The target is a 2Fe-2S ferredoxin-type domain-containing protein from Bacteria.

Target sequence: MTMVTFISADGENRLEVDAPAGAVLLEVAQAAGQPLEGTCEGQMACSTCHVIVDAADFDRLPRASEDEEDMLDLAAAATRTSRLACQIILSEQLDALTVRIPGEFNNMQGM

Starting antibody Fv, with each chain numbered sequentially from its first residue: VH: EVQLQESGPSLVKPSQTLSLTCSVTGDSVSNHEWSWIRKFPGNKLEYMGYIDSFLDTNYHPSLKSRISITRDTSKNQYYLQLNSVTTEDTATYYCARVYSIYWGQGTSVTVSS VL: DIVLTQSPATLSVTPGDSVSLSCRASQSVAYSLHWYQQKSHESPRLLIKYVDMRLSGIPSRFSGSGSGTDFTLSINSVETEDFGMYFCQQDFQNQSTFGGGTKLEIK

The predicted pose of the binder on its target:
């Protein structure tokens, strides 16, 4: 199980959920009411599933693919620890993961 | 196309504050991360810090007590302020968008009495 | 503080030679290792991010490899425009440092 923490863009709201190994972070976020839209495999949305990974956690994730990095170069509010939530699959070894949801949108409905 | 240009004084006296401006065109300073890097005599580079799209800053530990990076989205500029300079702060200062090819041309700053 | 040690300090070659530039970190930086080129009188430019990801427009003769603490920039068949300074940079956990650089010069 991974304890996933979602932080709003302004840092004011936090939501913690438990998710099993093999879960896709985008699906975990959507089930938790976070304002992320995903893409299907083989097509990446511009930046609708963009998250900012906590620096302590970033290097524990598998490195992003070149396609993901290219899409992140186009994303608004991208940082050095930005990832696409559709590309993050929770491993058994990952005990916790903290991400911030960028941009002007935060989860006003589920927070 | 994204372009960055540094501006500010070329000569600053010891103990004064160095203030530099980076003017950005072709992109918004509210997007991405924007950094300051300096190159000392002898070709040594130092990553001074950056400001992100949430106004959070990250500074080199040796500079943390005297550095400030800020931005002004209405002017599409971001700024370096380095307090209490010494001759060891003599360098060429660059502004740069993080993880990109977009760098300013650099501005040479000498700290001398 | 993570120290990056680049070697050699200077590398003198003839155009057409293939070369390897070394960057060693004082502790693991995982994949957070990037390579820059700075030609005389120009600003630095990012060549390769995350060990081996060439940026758009960077010639395929540039390649990167390594992991953890030992990293290499390779230039296959050096061209005259390749002479200049090369720096590695790490930003593991948001603490960025540069190596001391390698000067690639014409023999």
């Amino acid at each position: 199980m991974t304890m996933v923490t979602f932080i709003s863009a302004d840092g004011e709201n936090r939501l913690e959920v438990d998710a099993p190994a093999g879960a896709v972070l985008l699906e975990v976020a959507q089930a938790a009411g976070q304002p992320l839209e995903g893409t299907c495999e083989g097509q990446m949305a511009c930046s609708t599933c963009h998250v900012i990974v906590d620096a302590a956690d970033f290097d524990r994730l598998p490195r992003a693919s070149e396609d993901e990095e290219d899409m992140l170069d186009l994303a608004a509010a991208a940082t050095r620890t930005s990832r696409l939530a559709c590309q993050i699959i929770l491993s058994e070894q990952l005990d916790a993961l903290t991400v911030r949801i960028p941009g002007e949108f935060n989860n006003m409905q589920g927070m | 196309e994204v372009q960055l240009q540094e501006s500010g004084p070329s000569l600053v006296k010891p103990s004064q504050t160095l203030s530099l401006t980076c003017s950005v065109t072709g992109d918004s300073v509210s997007n991405h991360e924007w950094s300051w890097i300096r190159k000392f005599p002898g070709n040594k580079l130092e990553y001074m810090g950056y400001i992100d799209s949430f106004l959070d800053t990250n500074y080199h530990p040796s500079l943390k007590s005297r550095i400030s990076i800020t931005r002004d989205t209405s002017k599409n500029q971001y700024y370096l302020q380095l307090n209490s300079v010494t001759t060891e702060d003599t360098a060429t200062y660059y502004c740069a968008r993080v993880y990109s090819i977009y760098w300013g041309q650099g501005t040479s700053v000498t700290v001398s009495s | 503080d993570i120290v990056l040690t680049q070697s050699p300090a200077t590398l003198s070659v003839t155009p057409g030679d293939s070369v390897s530039l070394s960057c060693r970190a004082s502790q693991s930086v995982a994949y957070s290792l990037h390579w820059y080129q700075q030609k005389s009188h120009e600003s630095p430019r990012l060549l390769i991010k995350y060990v081996d990801m060439r940026l758009s427009g960077i010639p395929s003769r540039f390649s990167g490899s390594g992991s953890g603490t030992d990293f290499t920039l390779s230039i296959n068949s050096v061209e005259t425009e390749d002479f200049g300074m090369y720096f590695c940079q790490q930003d593991f956990q948001n603490q960025s440092t540069f190596g001391g650089g390698t000067k690639l010069e014409i023999k």

Structures and outcomes here are all computed, not measured: each change in binding is a structure prediction model's own scoring of the interface for that variant.

### Step 1: heavy S30R, light V51I

Two mutations were made to the starting design. Heavy S30, in CDR-H1, had no lasting contact with the target, and S30R put a long, positively charged side chain there. Light V51, in CDR-L2, only grazed the target's R63, and V51I enlarged it slightly. The pair was favored by the calculation and became the best design so far. Heavy R30 now brushed F105, while light I51 touched R63 no more than valine had. Elsewhere, light N94 came to pack against A55 and heavy F54 lost its contact with A9. These contacts are too slight to say which mutation helped.

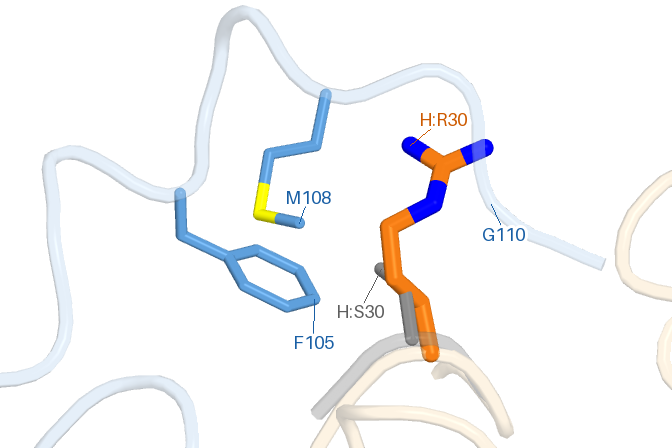
Heavy S30R near the target's F105, M108 and G110, with the old side chain in gray, the new one in orange and the target in blue. In every panel, a dashed line is a polar contact in that particular model; the text goes by what most predictions agree on, which may be fewer bonds.

### Step 2: heavy S53G

Heavy S53 sits in CDR-H2, where it packed against the target's A77. S53G removed the side chain altogether. The calculation disfavored the mutation, so the best design so far was kept. Heavy G53 had no steady contact with the target, and the likely reason is simply that glycine has no side chain to pack with.

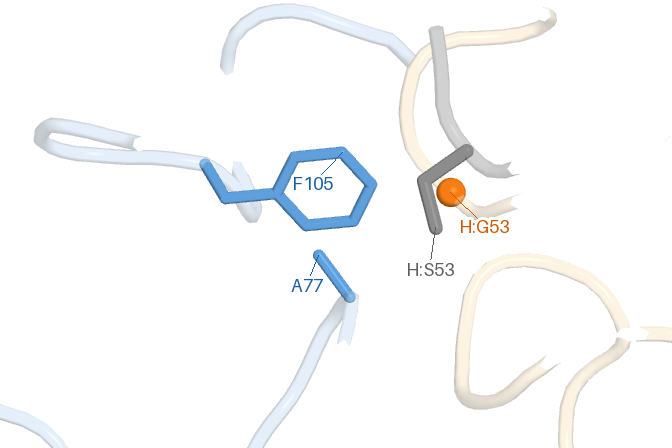
Heavy S53G beside the target's A77 and F105.

### Step 3: heavy D56Q, light D52E

Both mutations replaced an aspartate that was paired with an arginine of the target. Heavy D56, in CDR-H2, formed a salt bridge with R100, and light D52, in CDR-L2, formed one with R63. D56Q gave up the charge for a neutral amide; D52E kept it on a longer side chain. Together they were strongly disfavored by the calculation and were not carried forward. The model did not settle on a reliable placement for the variant, so its contacts can't be read. Losing the charge opposite R100 may have contributed, but the two mutations were not separated.

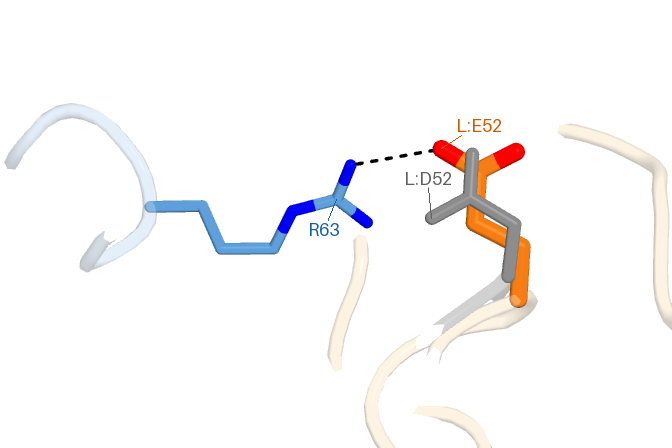
Light D52E facing the target's R63.

### Step 4: heavy H32R, heavy Y50R

Heavy H32, in CDR-H1, made only light contact with the target's D73, A75, A77 and A78. Heavy Y50, in CDR-H2, had packed on R80 in the starting design but no longer held a steady contact. Each was changed to arginine. This pair was favored by the calculation and became the best design so far. The side chain of heavy R32 now hydrogen-bonded to the backbone of D73 and A75. Heavy R50 packed on R80 despite the like charges. Nearby, heavy N31 gained a backbone-to-backbone hydrogen bond with A77, and heavy F54 packed on A9 and F105. The longer, polar arginine at 32 probably helped by reaching backbone that histidine had only grazed, though the gain belongs to the pair.

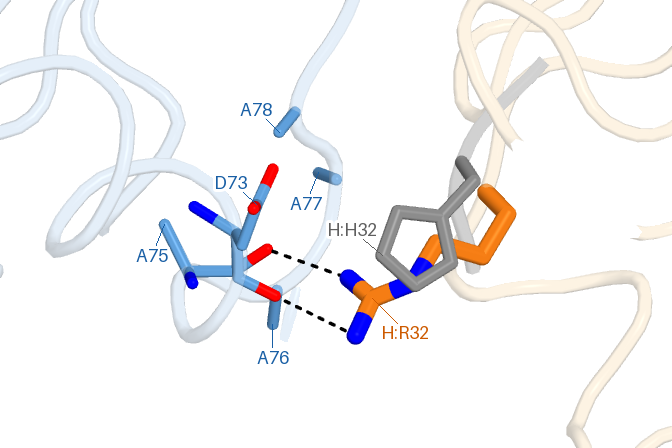
Heavy H32R among the target's D73, A75, A76, A77 and A78.

### Step 5: heavy N31D, heavy S53L

Heavy N31, in CDR-H1, shared the backbone hydrogen bond with A77, and heavy S53 packed on A77 and F105. N31D introduced a negative charge, and S53L a larger, greasy side chain. The combination was disfavored by the calculation, and the best design so far stayed in place. Heavy D31 kept its backbone bond, but heavy L53 packed only on A77. Heavy R32 lost its bond to D73, heavy E33 its packing on T79, and heavy F54 its contact with A77. Light K49 gained a salt bridge with D73. One possible reason is that the bulkier leucine disturbed its neighbors, but the mutations were not tested apart.

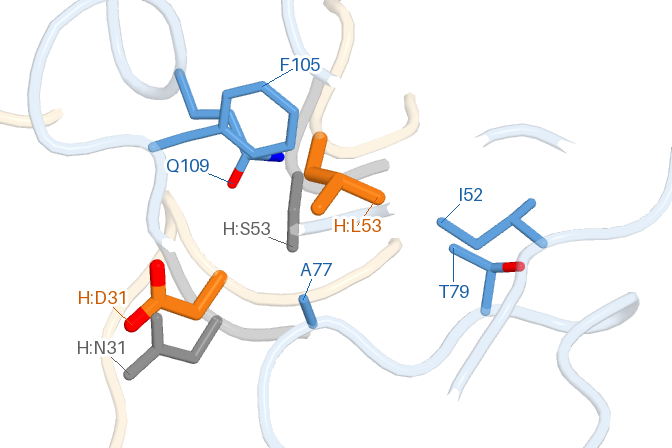
Heavy N31D and S53L near the target's I52, A77, T79, F105 and Q109.

### Step 6: heavy N31L

The same CDR-H1 position was changed again, this time alone. Heavy N31 still contributed its backbone bond with A77, and N31L exchanged a polar side chain for a hydrophobic one. The calculation favored it, and it became the best design so far. Heavy L31 kept the backbone bond and added packing on F105 and M108, although heavy R32 lost its bond to the backbone of D73. The likely reason is that leucine suits these hydrophobic neighbors better than asparagine does.

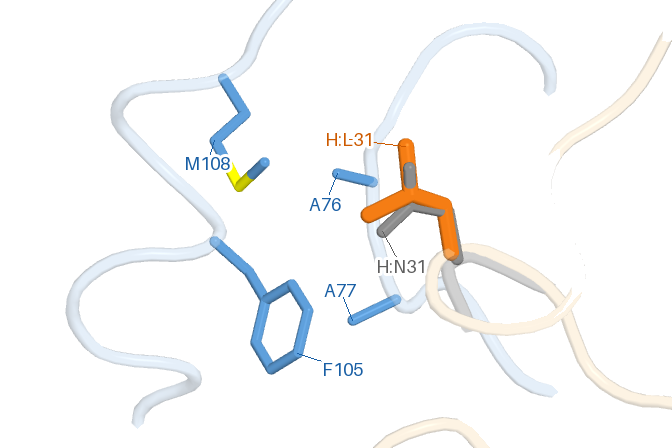
Heavy N31L against the target's A76, A77, F105 and M108.

### Step 7: heavy Y99F, light N94V

Heavy Y99, in CDR-H3, packed on the target's R80, and light N94, in CDR-L3, packed on A55. Y99F removed a hydroxyl, and N94V replaced a polar side chain with a hydrophobic one. The two together were disfavored by the calculation and were dropped. Heavy F99 had moved to L72, D73 and A78, and light V94 held no steady contact. Heavy R97 gained a salt bridge with D73, but heavy R50 lost its packing on R80, heavy D52 on T79 and light Y50 on R63. The lost contacts may outweigh the new ones; which mutation caused the shift is unknown.

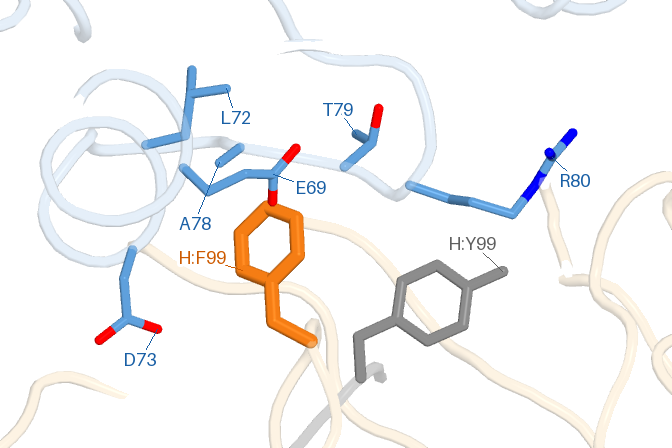
Heavy Y99F near the target's E69, L72, D73, A78, T79 and R80.

### Step 8: heavy F54D

Heavy F54, in CDR-H2, packed on I52, A77, R100, P102 and F105 of the target. F54D replaced this aromatic ring with a small, negatively charged side chain. The mutation was strongly disfavored by the calculation, leaving the best design so far unchanged. Heavy D54 did form a salt bridge with R100, but the broad packing was gone. The likely reason is that one charge pair could not replace an aromatic side chain among mostly hydrophobic residues.

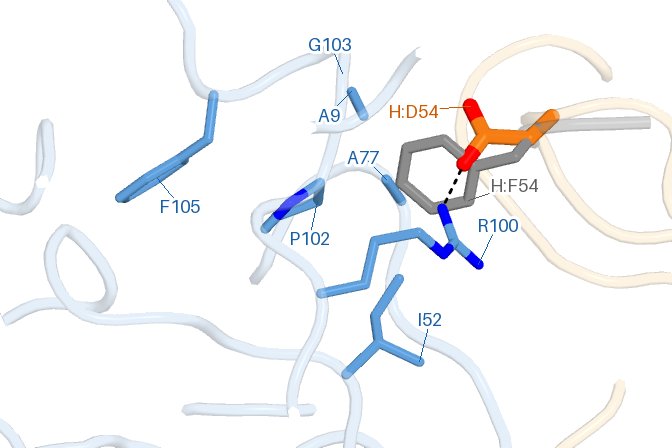
Heavy F54D among the target's A9, I52, A77, R100, P102, G103 and F105.

### Step 9: heavy I101S

Heavy I101, in CDR-H3, had no steady contact with the target. I101S made the side chain smaller and polar. It was favored by the calculation and became the best design so far. Heavy S101 did not touch the target either, so the contacts do not explain the gain.

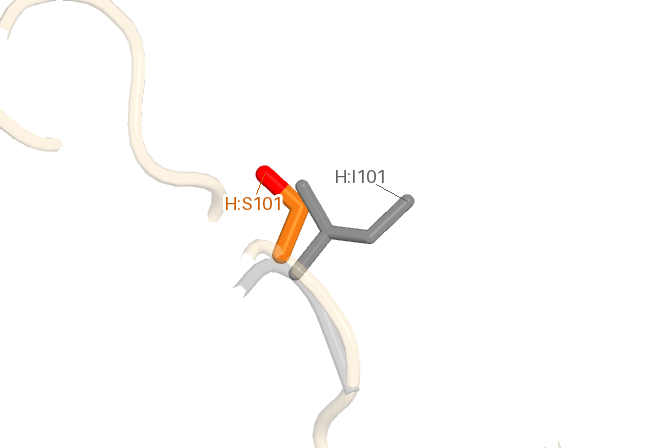
Heavy I101S, with no target residue close enough to be drawn.

### Step 10: heavy E33Y

Heavy E33, in CDR-H1, packed on T79, and its side chain hydrogen-bonded to the backbone of R80. E33Y put a bulky aromatic in place of the acid. The calculation strongly disfavored it, and the mutation was not kept. The variant had no reliable predicted placement, so no new contacts can be described. Tyrosine is larger and uncharged, and may not fit where glutamate did.

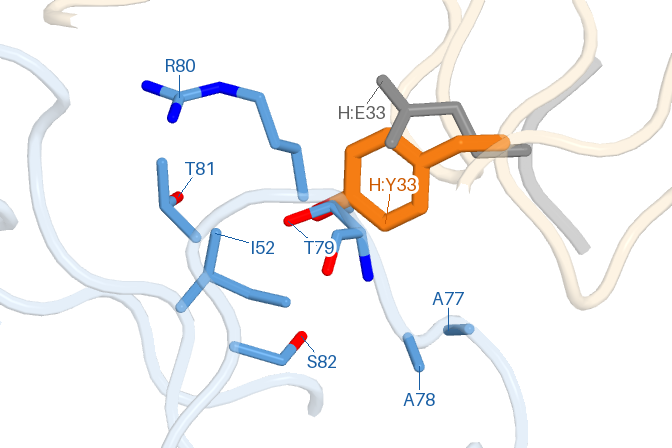
Heavy E33Y laid onto the earlier design's pose, near the target's I52, A77, A78, T79, R80, T81 and S82.

### Step 11: heavy D52G

Heavy D52, in CDR-H2, packed on the target's T79. D52G took away both the side chain and its charge. This was strongly disfavored by the calculation, so the best design so far remained. Heavy G52 had no steady contact, and the salt bridge between heavy D56 and R100 was lost as well; heavy R30 gained packing on M111. Glycine's lack of a side chain plausibly accounts for the missing contact with T79.

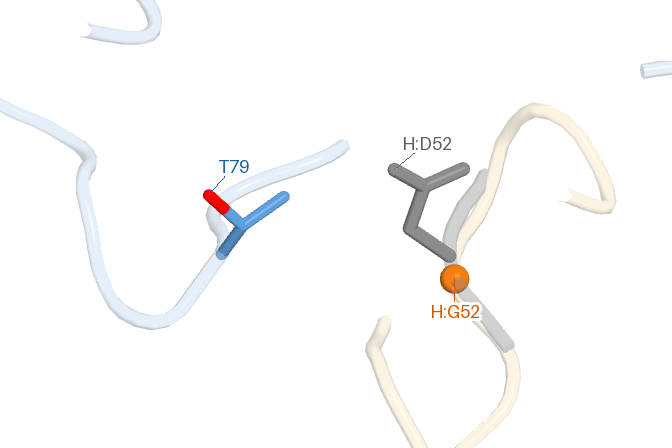
Heavy D52G beside the target's T79.

### Step 12: light F92Y

Light F92, in CDR-L3, packed on the target's D59. F92Y kept the aromatic ring and added a hydroxyl. The calculation disfavored the change, and phenylalanine was retained. Light Y92 still packed on D59, and heavy R32 even regained its bond to the backbone of D73, so the contacts do not show why the variant fared worse.

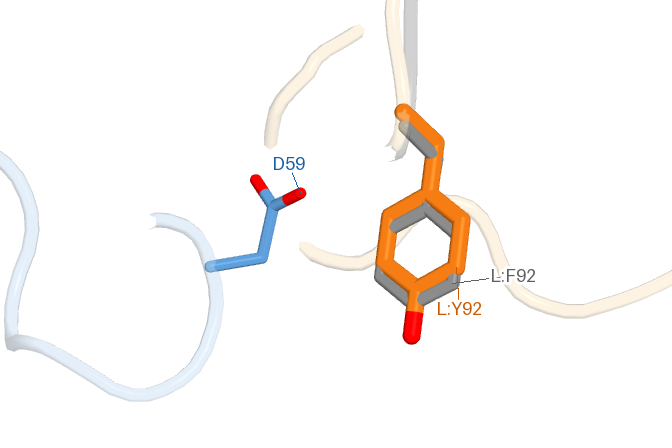
Light F92Y beside the target's D59.

### Step 13: heavy L31S, heavy R32Y

These mutations changed two neighbors in CDR-H1. Heavy L31 had its backbone bond with A77 and packed on F105 and M111, while the side chain of heavy R32 hydrogen-bonded to the backbone of A75. L31S brought in a small polar residue, and R32Y an uncharged aromatic. The pair was strongly disfavored by the calculation and was not carried forward. Heavy S31 only skimmed A76, and heavy Y32 packed on A76 without the bond to A75. Heavy R30, D52 and S53 also lost packing, though light K49 gained a salt bridge with D73. Serine offers little hydrophobic surface to F105 and M111, which may be part of the reason.

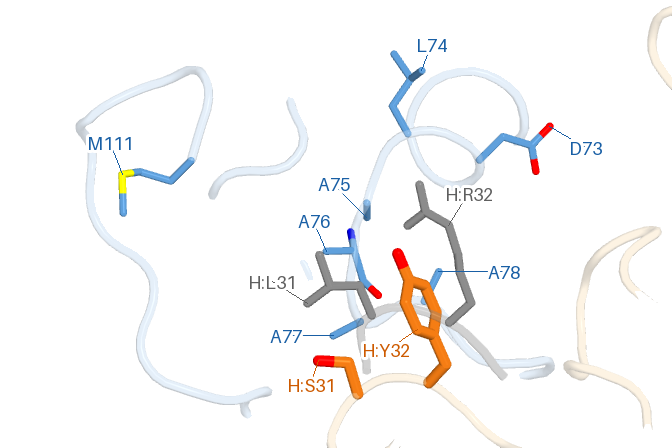
Heavy L31S and R32Y near the target's D73, L74, A75, A76, A77, A78 and M111.

### Step 14: heavy L31F, heavy R50Q

Heavy L31 again started with its backbone bond to A77 and packing on F105 and M111, and heavy R50 packed on R80, a like charge. L31F kept the position hydrophobic but made it larger and aromatic; R50Q removed a positive charge. Together they were disfavored by the calculation, and the best design so far stood. Heavy F31 packed on A76, F105 and M108 but lost the bond with A77, and heavy Q50 had no steady contact. Heavy R32 gained hydrogen bonds to D73 and A76, while heavy R30 and D52 lost packing. Relieving the like charges brought no visible benefit, but the two effects can't be separated.

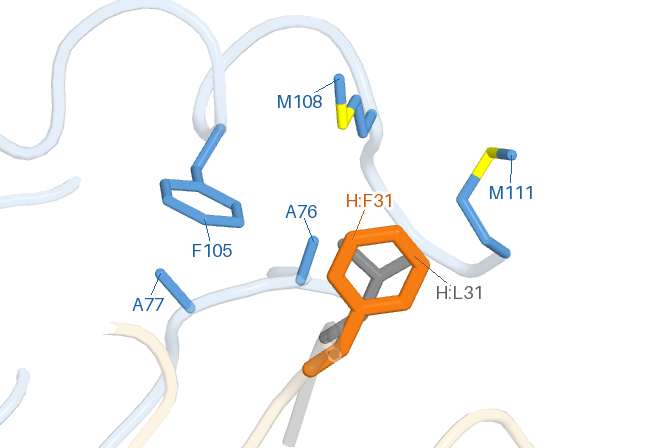
Heavy L31F against the target's A76, A77, F105, M108 and M111.

### Step 15: heavy R32S

Heavy R32 was changed alone, starting from its side-chain bond to the backbone of A75. R32S substituted a short, uncharged residue. The calculation strongly disfavored it, and arginine was kept. Heavy S32 merely grazed A78. The likely reason is that serine is too short to replace the arginine's contact.

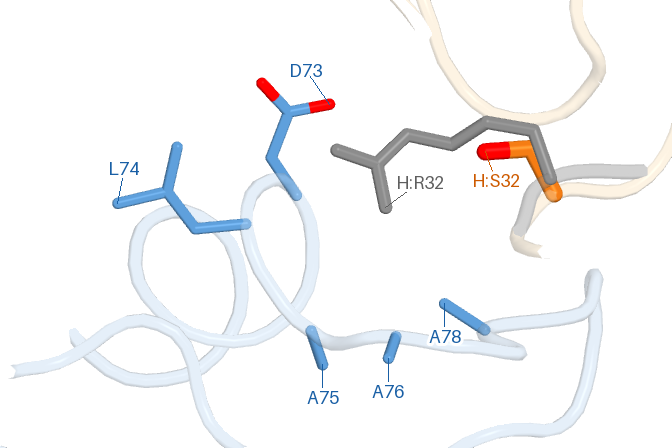
Heavy R32S near the target's D73, L74, A75, A76 and A78.

### The best design and what this target wants

The best design overall was the one from step 9. It carries heavy S30R, N31L, H32R, Y50R and I101S with light V51I, and the calculation strongly favored it over the starting design.

Final design, heavy and light chains: VH: EVQLQESGPSLVKPSQTLSLTCSVTGDSVRLREWSWIRKFPGNKLEYMGRIDSFLDTNYHPSLKSRISITRDTSKNQYYLQLNSVTTEDTATYYCARVYSSYWGQGTSVTVSS VL: DIVLTQSPATLSVTPGDSVSLSCRASQSVAYSLHWYQQKSHESPRLLIKYIDMRLSGIPSRFSGSGSGTDFTLSINSVETEDFGMYFCQQDFQNQSTFGGGTKLEIK

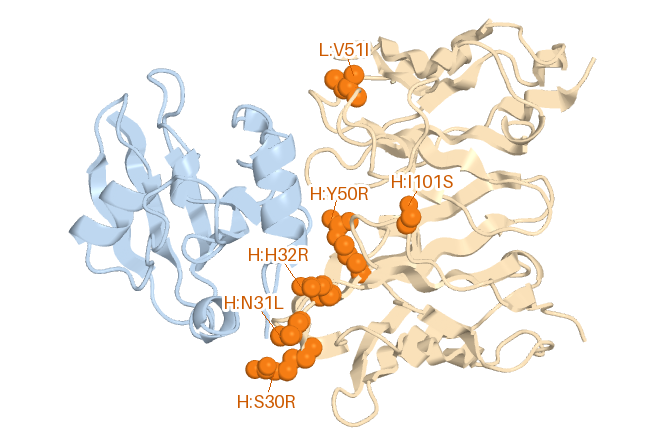
The whole final complex, with the target in pale blue, the binder in pale orange and the side chains that differ from the start as orange spheres.

The predictions favor a heavy chain that meets the target's hydrophobic patch with matching side chains. Position 54 should stay a large aromatic, packed around I52, P102 and F105; a charge there was strongly disfavored. Position 31 did best as leucine, near F105 and the methionines. Its polar and aromatic alternatives fared worse, but each was tested alongside another mutation.

Beside that patch, the target offers exposed backbone. Heavy R32 and E33 reach it with long, charged side chains, and replacing either alone was strongly disfavored. In CDR-H2, D52 and S53 are small residues that should not be cut to glycine. Arginine at 50 has weaker support, since it was only ever changed together with another position.

The target's arginines call for acids: heavy D56 faces R100, light D52 faces R63 and light D91 faces R80. The first two were tested only as a pair, and D91 not at all. Light K49 answers the acidic E69, also untested. Light F92 is best left as phenylalanine. The gain from heavy I101S is a reminder that a residue away from the interface can matter to the prediction for reasons its contacts do not show.